User: The target is the SIR2 family NAD-dependent protein deacylase from Escherichia coli: MSEYVELAYAAATSRLCLFTGTGFSKAVSNGEAPTWKELLKKVCSKVHNAKQLEDTLFPDDKPPALSLEEAAQILSLKLNIEGKSIYDEIVDIISPIQLGEDISNIKDFFQKRTFRVITTNYDKLAEYLTGDEEVQSITPGLPIPKYPSKVKIYHVHGSIDSPQNMIVTSEDYFRFINSDTYFSRKLSTMLHENTVAILGYSLSDTNLKAIINDGDAANLLI

The starting nanobody, numbered sequentially along its chain, is: AVQLQASGGGFVQPGGSLRLSCAASGFTVKVFGMGWFRQAPGKEREFVSAIEAFEDKTYYADSVKGRFTISRDNSKNTVYLQMNSLRAEDTATYYCAASLRDTVKDPSEVDYWGQGTQVTVSS

Computed backbone of the complex, before any changes:
Amino acid sequence: MSEYVELAYAAATSRLCLFTGTGFSKAVSNGEAPTWKELLKKVCSKVHNAKQLEDTLFPDDKPPALSLEEAAQILSLKLNIEGKSIYDEIVDIISPIQLGEDISNIKDFFQKRTFRVITTNYDKLAEYLTGDEEVQSITPGLPIPKYPSKVKIYHVHGSIDSPQNMIVTSEDYFRFINSDTYFSRKLSTMLHENTVAILGYSLSDTNLKAIINDGDAANLLI
Amino acid sequence: AVQLQASGGGFVQPGGSLRLSCAASGFTVKVFGMGWFRQAPGKEREFVSAIEAFEDKTYYADSVKGRFTISRDNSKNTVYLQMNSLRAEDTATYYCAASLRDTVKDPSEVDYWGQGTQVTVSS
């Protein structure tokens, strides 16, 4: 398989970049990590009239009227009038999630190889797979670690380490897409210079489309 | 962006009827407390009617009870105010209002205002 040879070569030459979404986190957490929609449903439970709001924003039997980021915007606004933050509620939901048990192959890969991870996930499961001494966790708005590492994990939508910098609501996405920041330019360079393998995404994913449109990936493996 | 567009105002004789419409964009009217307020020249903006988020429970100011009916059409993302048996004292600019709370009965509870539509009741 040429894809397997290219992936092995990229890993061996430190040119591999993994692009991970919520499917990745769900897979390595034995199903505990939520999808984007599941996360927002859990956030609904933190708002007055939780059930009615959930049924309206995420109807079971018909297409929703709003995108997930628009639903998140409404949730944020309703949380704010109760003195709550959607970012803090997301941290509370995600922080306790642990690695699952049937992950030895992926854990072995993360601990023995040199590569980069670009992730839209807020959790730190990729860091947990790698282990503290061989990983850098890079989140917008936090200092860049100064020590060398085998694995660098770029949280392009922020992480639970910096809740105020997470990209969650439609306003957050608007700012992200229209921002010309150092972090966005560094991401584009990484996509151009590396072999990219996409894990746990749908090609129709709005987050993936935004990142692909902003970057120039030289090689894309799915 | 959240926008409320009120329409349907005009001139009408006493005893006549008008129906105001409030079309919303950028949100779903079902999840907000929706209402109508009015302001006559030189007076404070006052509550007219409200419909609760999620439920069809309605509220009316005493001065309009029995004459005005608020309703919501979720398929058109629109709230209506049917005004019957209009009187001269109903003359005002009518404002559509939305609140992130379940209901809105006071201007201080309004999170989003429409532009307003003029209703004039005159012989």

Reply: All structures and outcomes here are computed predictions, not measurements.

User: Binder F54, in CDR2, rests against target N49, Q52 and L53. How does F54Y alter the interaction?

Reply: The predicted interaction is enhanced, and this mutant becomes the current lead. Y54 keeps the aromatic ring and the same neighbours, so the contacts alone don't explain the gain.

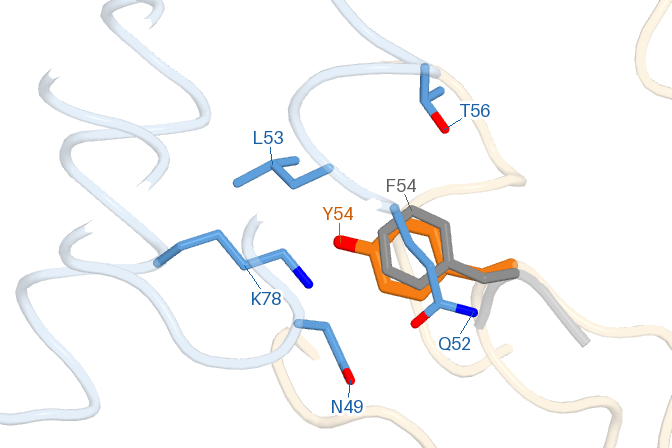
F54Y, with the old side chain gray, the new one orange, and target N49, Q52, L53 and K78 blue. Here and below, any dashes link polar atoms that lie close in one sampled model; the text follows the consensus of the predictions, so the two can differ.

User: Binder K30, in CDR1, touches target T56. L100, in CDR3, touches target L77 and I81 and makes a backbone hydrogen bond to K78. What is the expected affinity change for K30S+L100I?

Reply: An increase, so both changes carry forward. S30 only grazes T56, while I100 keeps leucine's contacts and adds packing against K78. Binder T28 now reaches target L66, and binder F32 reaches K78. Isoleucine may fit more snugly, though this pair doesn't separate the changes.

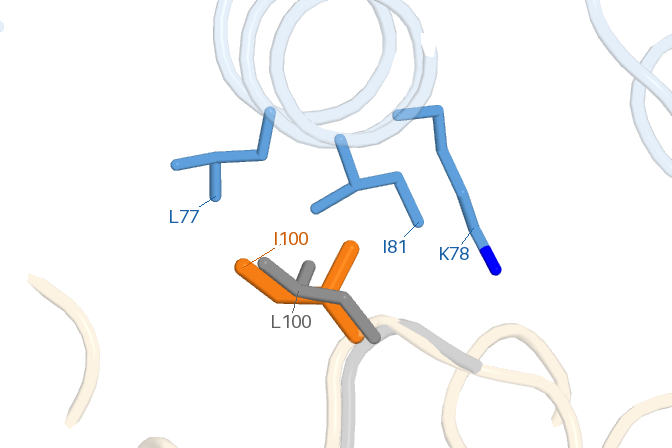
L100I beside target L77, K78 and I81.

User: Binder T28, in CDR1, lies against target L66. Would T28P make the binder better?

Reply: Probably, yes: the predicted gain is large, and P28 joins the current lead. It touches target T56 as well as L66. Proline's nonpolar ring likely suits this patch and may stiffen the loop.

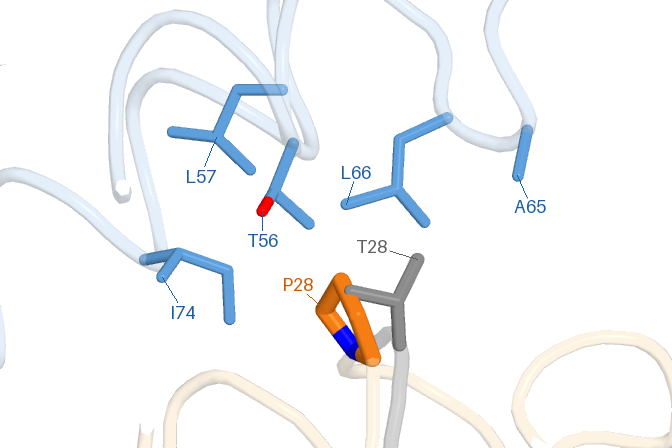
T28P beside target T56, L57 and L66.

User: Binder I100 contacts target L77, K78 and I81. Does the I100L mutant bind less well than the current lead?

Reply: Yes, it is predicted to bind less well, so I100 stays. Leucine keeps the backbone hydrogen bond but stops packing against K78. Binder F32 also loses K78, and binder R101 loses I81. Isoleucine's branching near the backbone probably fits this helix better.

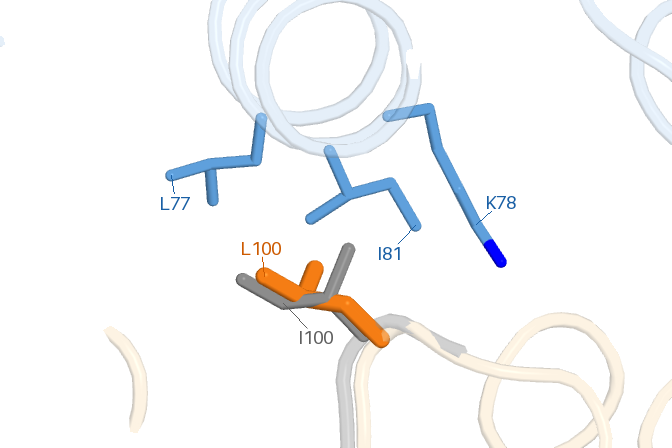
I100L beside target L77, K78 and I81.

User: Binder F27, in CDR1, touches target I74, and I100 sits against target L77, K78 and I81. With F27W+I100W as the only difference, would binding remain the same?

Reply: Yes, predicted binding stays about the same, and neither change is kept. W27 adds target Q73 and L77, and W100 adds I74. However, binder V31 trades target L53 for I74, and binder F32 loses K78. The larger rings may redistribute contact without improving the fit.

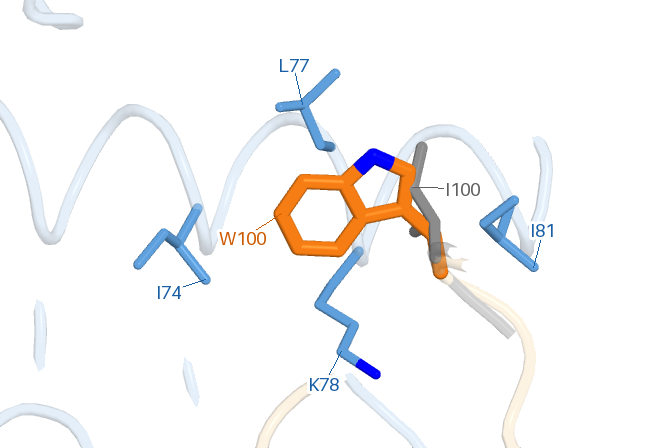
I100W beside target I74, L77, K78 and I81.

User: In the current lead, Y54 touches target N49, Q52 and L53 and also hydrogen bonds to K78. Binder I100 meets target L77, K78 and I81. Does Y54F+I100L favour or disfavour binding?

Reply: It is predicted to disfavour binding. F54 keeps its packing but lacks the hydroxyl for that hydrogen bond, and L100 again loses packing against K78. Since I100L alone is already unfavourable, the hydroxyl's share is unclear.

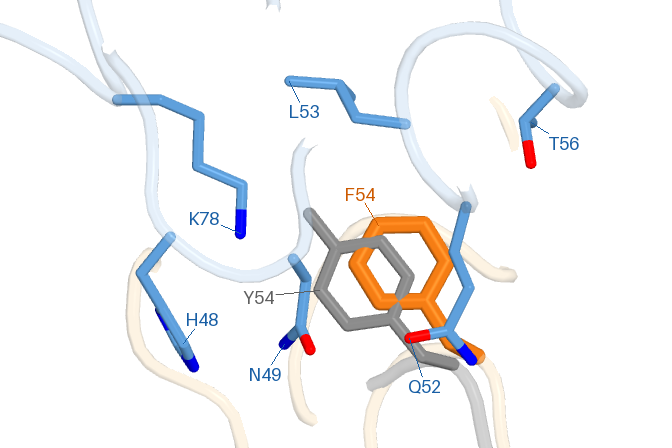
Y54F beside target N49, Q52, L53 and K78.

User: Binder G26 brushes target I74, and P28 rests on target T56 and L66. How does G26N+P28Q alter the interaction?

Reply: The modelled interaction is greatly diminished. N26 only skims target E70, Q28 keeps T56 but loses L66, and binder R101 loses target I81. Removing proline is a plausible cause, although replacing the flexible glycine could also strain the loop.

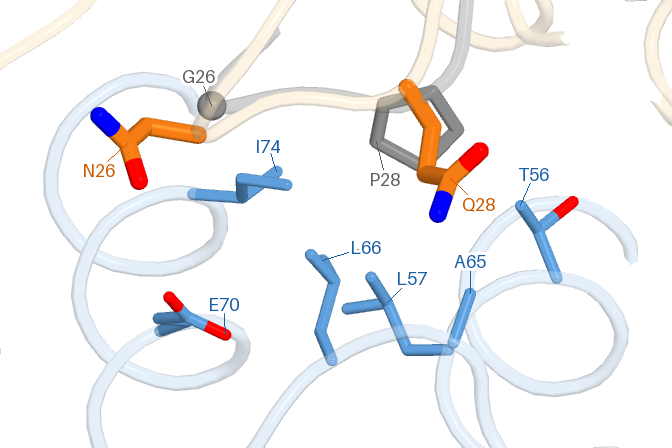
G26N+P28Q beside target T56, L66, E70 and I74.

User: Binder Y54 lies across target N49, Q52 and L53 and bonds to K78. What is the expected affinity change for Y54D?

Reply: A large decrease. D54 retains only Q52, and binder D102 loses its hydrogen bond to N49. Aspartate is probably too short and polar to cover L53, and it forms no salt bridge with K78.

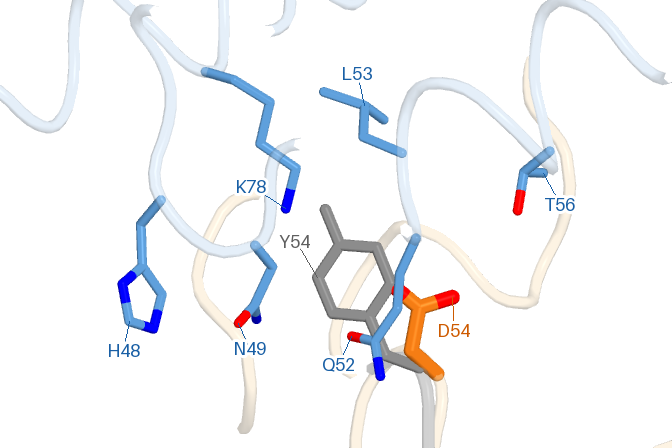
Y54D beside target N49, Q52, L53 and K78.

User: Binder V31, in CDR1, touches target L53 and T56 and makes a backbone hydrogen bond to K78. D102, in CDR3, hydrogen bonds to target N49. Would V31E+D102G make the binder better?

Reply: Probably not; it looks far worse in the prediction. The mutant cannot be placed reliably on the target, so its contacts are unknown. A charge beside nonpolar L53 could be costly, as could losing D102's side chain.

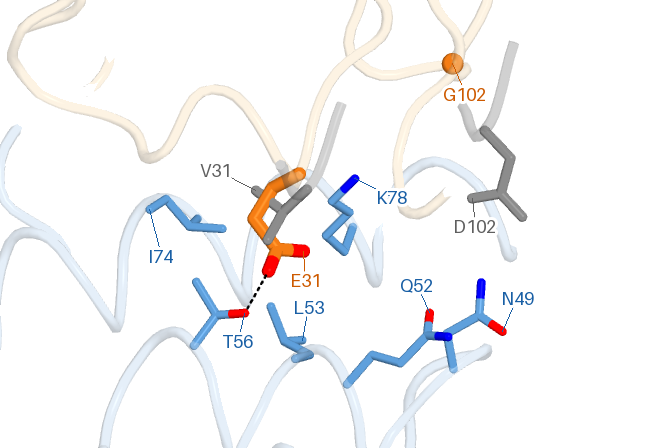
V31E+D102G with target N49, L53, T56 and K78.

User: Binder Y54 engages target N49, Q52, L53 and K78. Does the Y54Q mutant bind less well than the current lead?

Reply: Yes, it is expected to bind far less well. Q54 holds only Q52, and a new salt bridge between binder D102 and target K78 doesn't compensate. Glutamine is neutral, which suggests that the missing ring, more than charge, also explains the aspartate result.

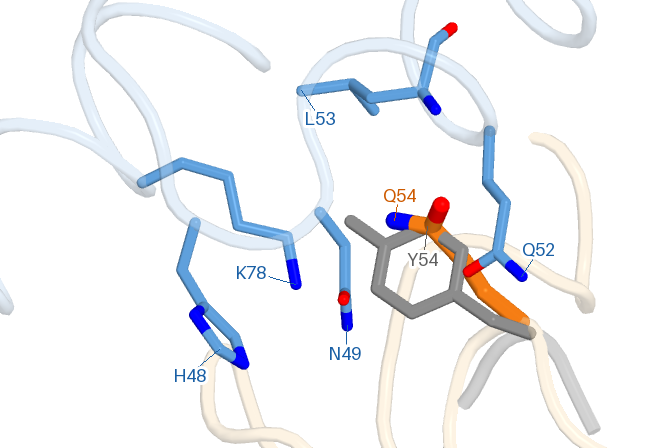
Y54Q beside target N49, Q52, L53 and K78.

User: Binder V31 nestles against target L53 and T56, while Y112, in CDR3, hardly reaches target L77. With V31Y+Y112F as the only difference, would binding remain the same?

Reply: No, predicted binding drops sharply, and no dependable arrangement of the complex emerges. Tyrosine may be too bulky for valine's place. Y112's marginal contact makes it the less likely cause, but neither change is isolated.

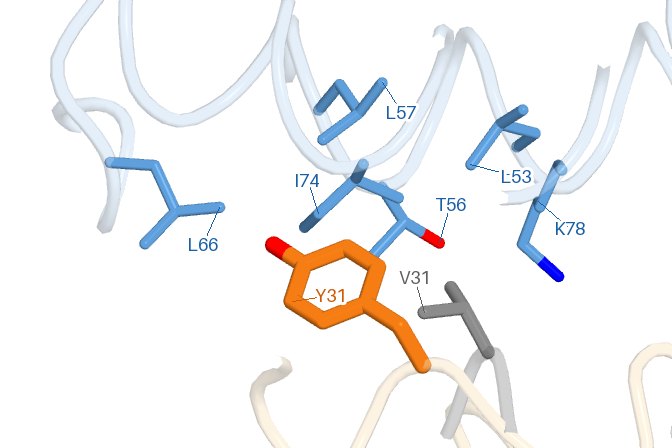
V31Y with target L53, T56, I74 and K78.

User: Binder Y54 covers target N49, Q52 and L53, with a hydrogen bond to K78. Does Y54I favour or disfavour binding?

Reply: It strongly disfavours predicted binding. I54 keeps N49 and Q52 but loses L53 and the K78 bond. Binder F32 also loses K78, and binder D102 loses N49. A hydrophobic side chain alone seems insufficient; this site likely needs an aromatic ring's reach and flat face.

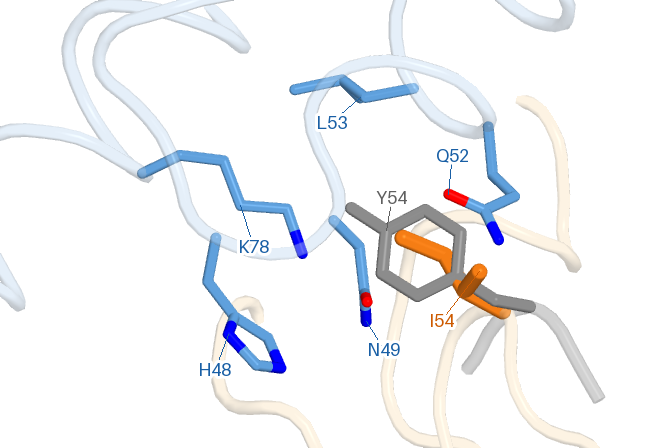
Y54I beside target N49, Q52, L53 and K78.

User: Binder S30 grazes target T56, and V31 contacts target L53, T56 and K78. How does S30H+V31R alter the interaction?

Reply: The computed interaction is greatly diminished, and the binder's placement is too uncertain to assign contacts. Arginine may crowd the site and repel K78. Every mutant replacing V31 so far loses a reliable pose, which implicates that position, though each carries another change.

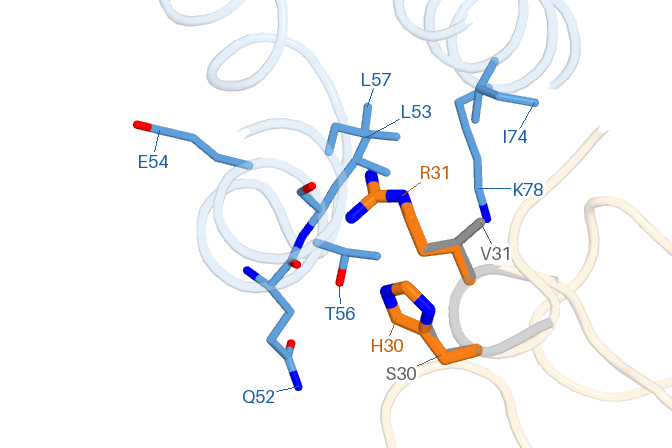
S30H+V31R laid onto the current lead's pose, with target L53, T56 and K78.

User: Binder F32, in CDR1, leans on target I74 and K78. What is the expected affinity change for F32Y?

Reply: None to speak of, so F32 stays. Y32 keeps I74 but loses K78, while binder D102 shifts its hydrogen bond from target N49 to H48. The added hydroxyl appears tolerated without offering an advantage.

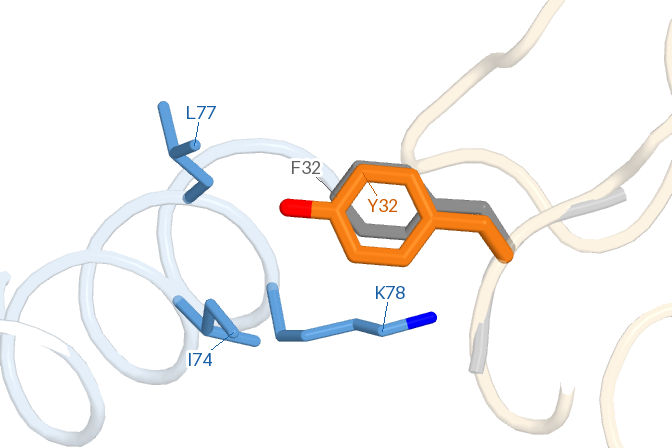
F32Y beside target I74, L77 and K78.

User: Binder G26 lightly contacts target I74, and P28 sits on target T56 and L66. Would G26L+P28G make the binder better?

Reply: Probably not; it is predicted to be worse. Neither new residue maintains contact with the target, and binder F32 loses target K78. Binder V31 gains target I74 and binder E55 hydrogen bonds to target Q52, apparently without making up the loss. Glycine likely gives up proline's packing and rigidity, though G26L may contribute.

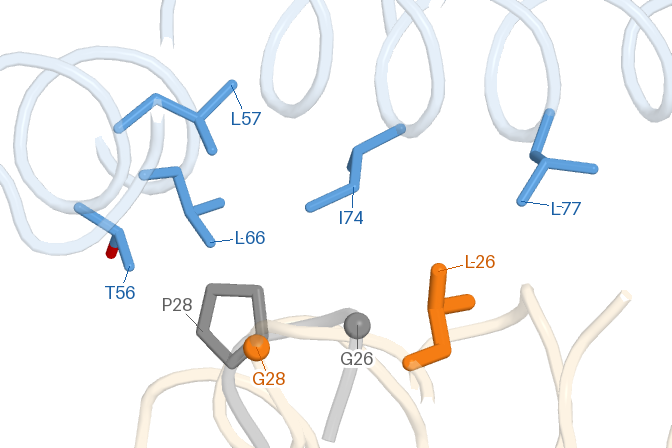
G26L+P28G beside target T56, L66 and I74.

User: Which design is best overall?

Reply: The current lead, T28P+K30S+F54Y+L100I, is predicted to bind far better than the starting nanobody. Its sequence is: AVQLQASGGGFVQPGGSLRLSCAASGFPVSVFGMGWFRQAPGKEREFVSAIEAYEDKTYYADSVKGRFTISRDNSKNTVYLQMNSLRAEDTATYYCAASIRDTVKDPSEVDYWGQGTQVTVSS

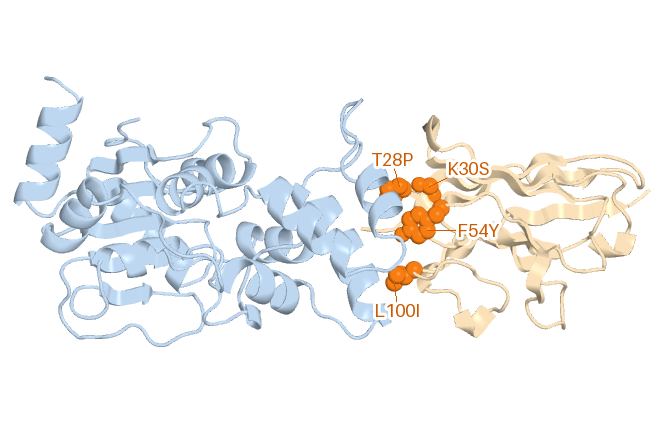
The final complex, with the target pale blue, the binder pale orange, and side chains that differ from the start as orange spheres.

User: What does this target want from a binder?

Reply: The predictions favour close packing against a mostly helical surface, with hydrogen bonds to target K78 from binder positions 31, 54 and 100. They prefer proline at 28 against target T56 and L66, tyrosine at 54 across target N49, Q52 and L53, and isoleucine over leucine at 100 against target L77, K78 and I81. A small, nonpolar valine at 31 also appears important against target L53 and T56, although that evidence comes from paired changes.

They argue against nonaromatic residues at 54, charged or bulky ones at 31, and replacing G26 and P28 together. Larger rings at 27 and 100 together, or a hydroxyl at 32, bring no predicted benefit.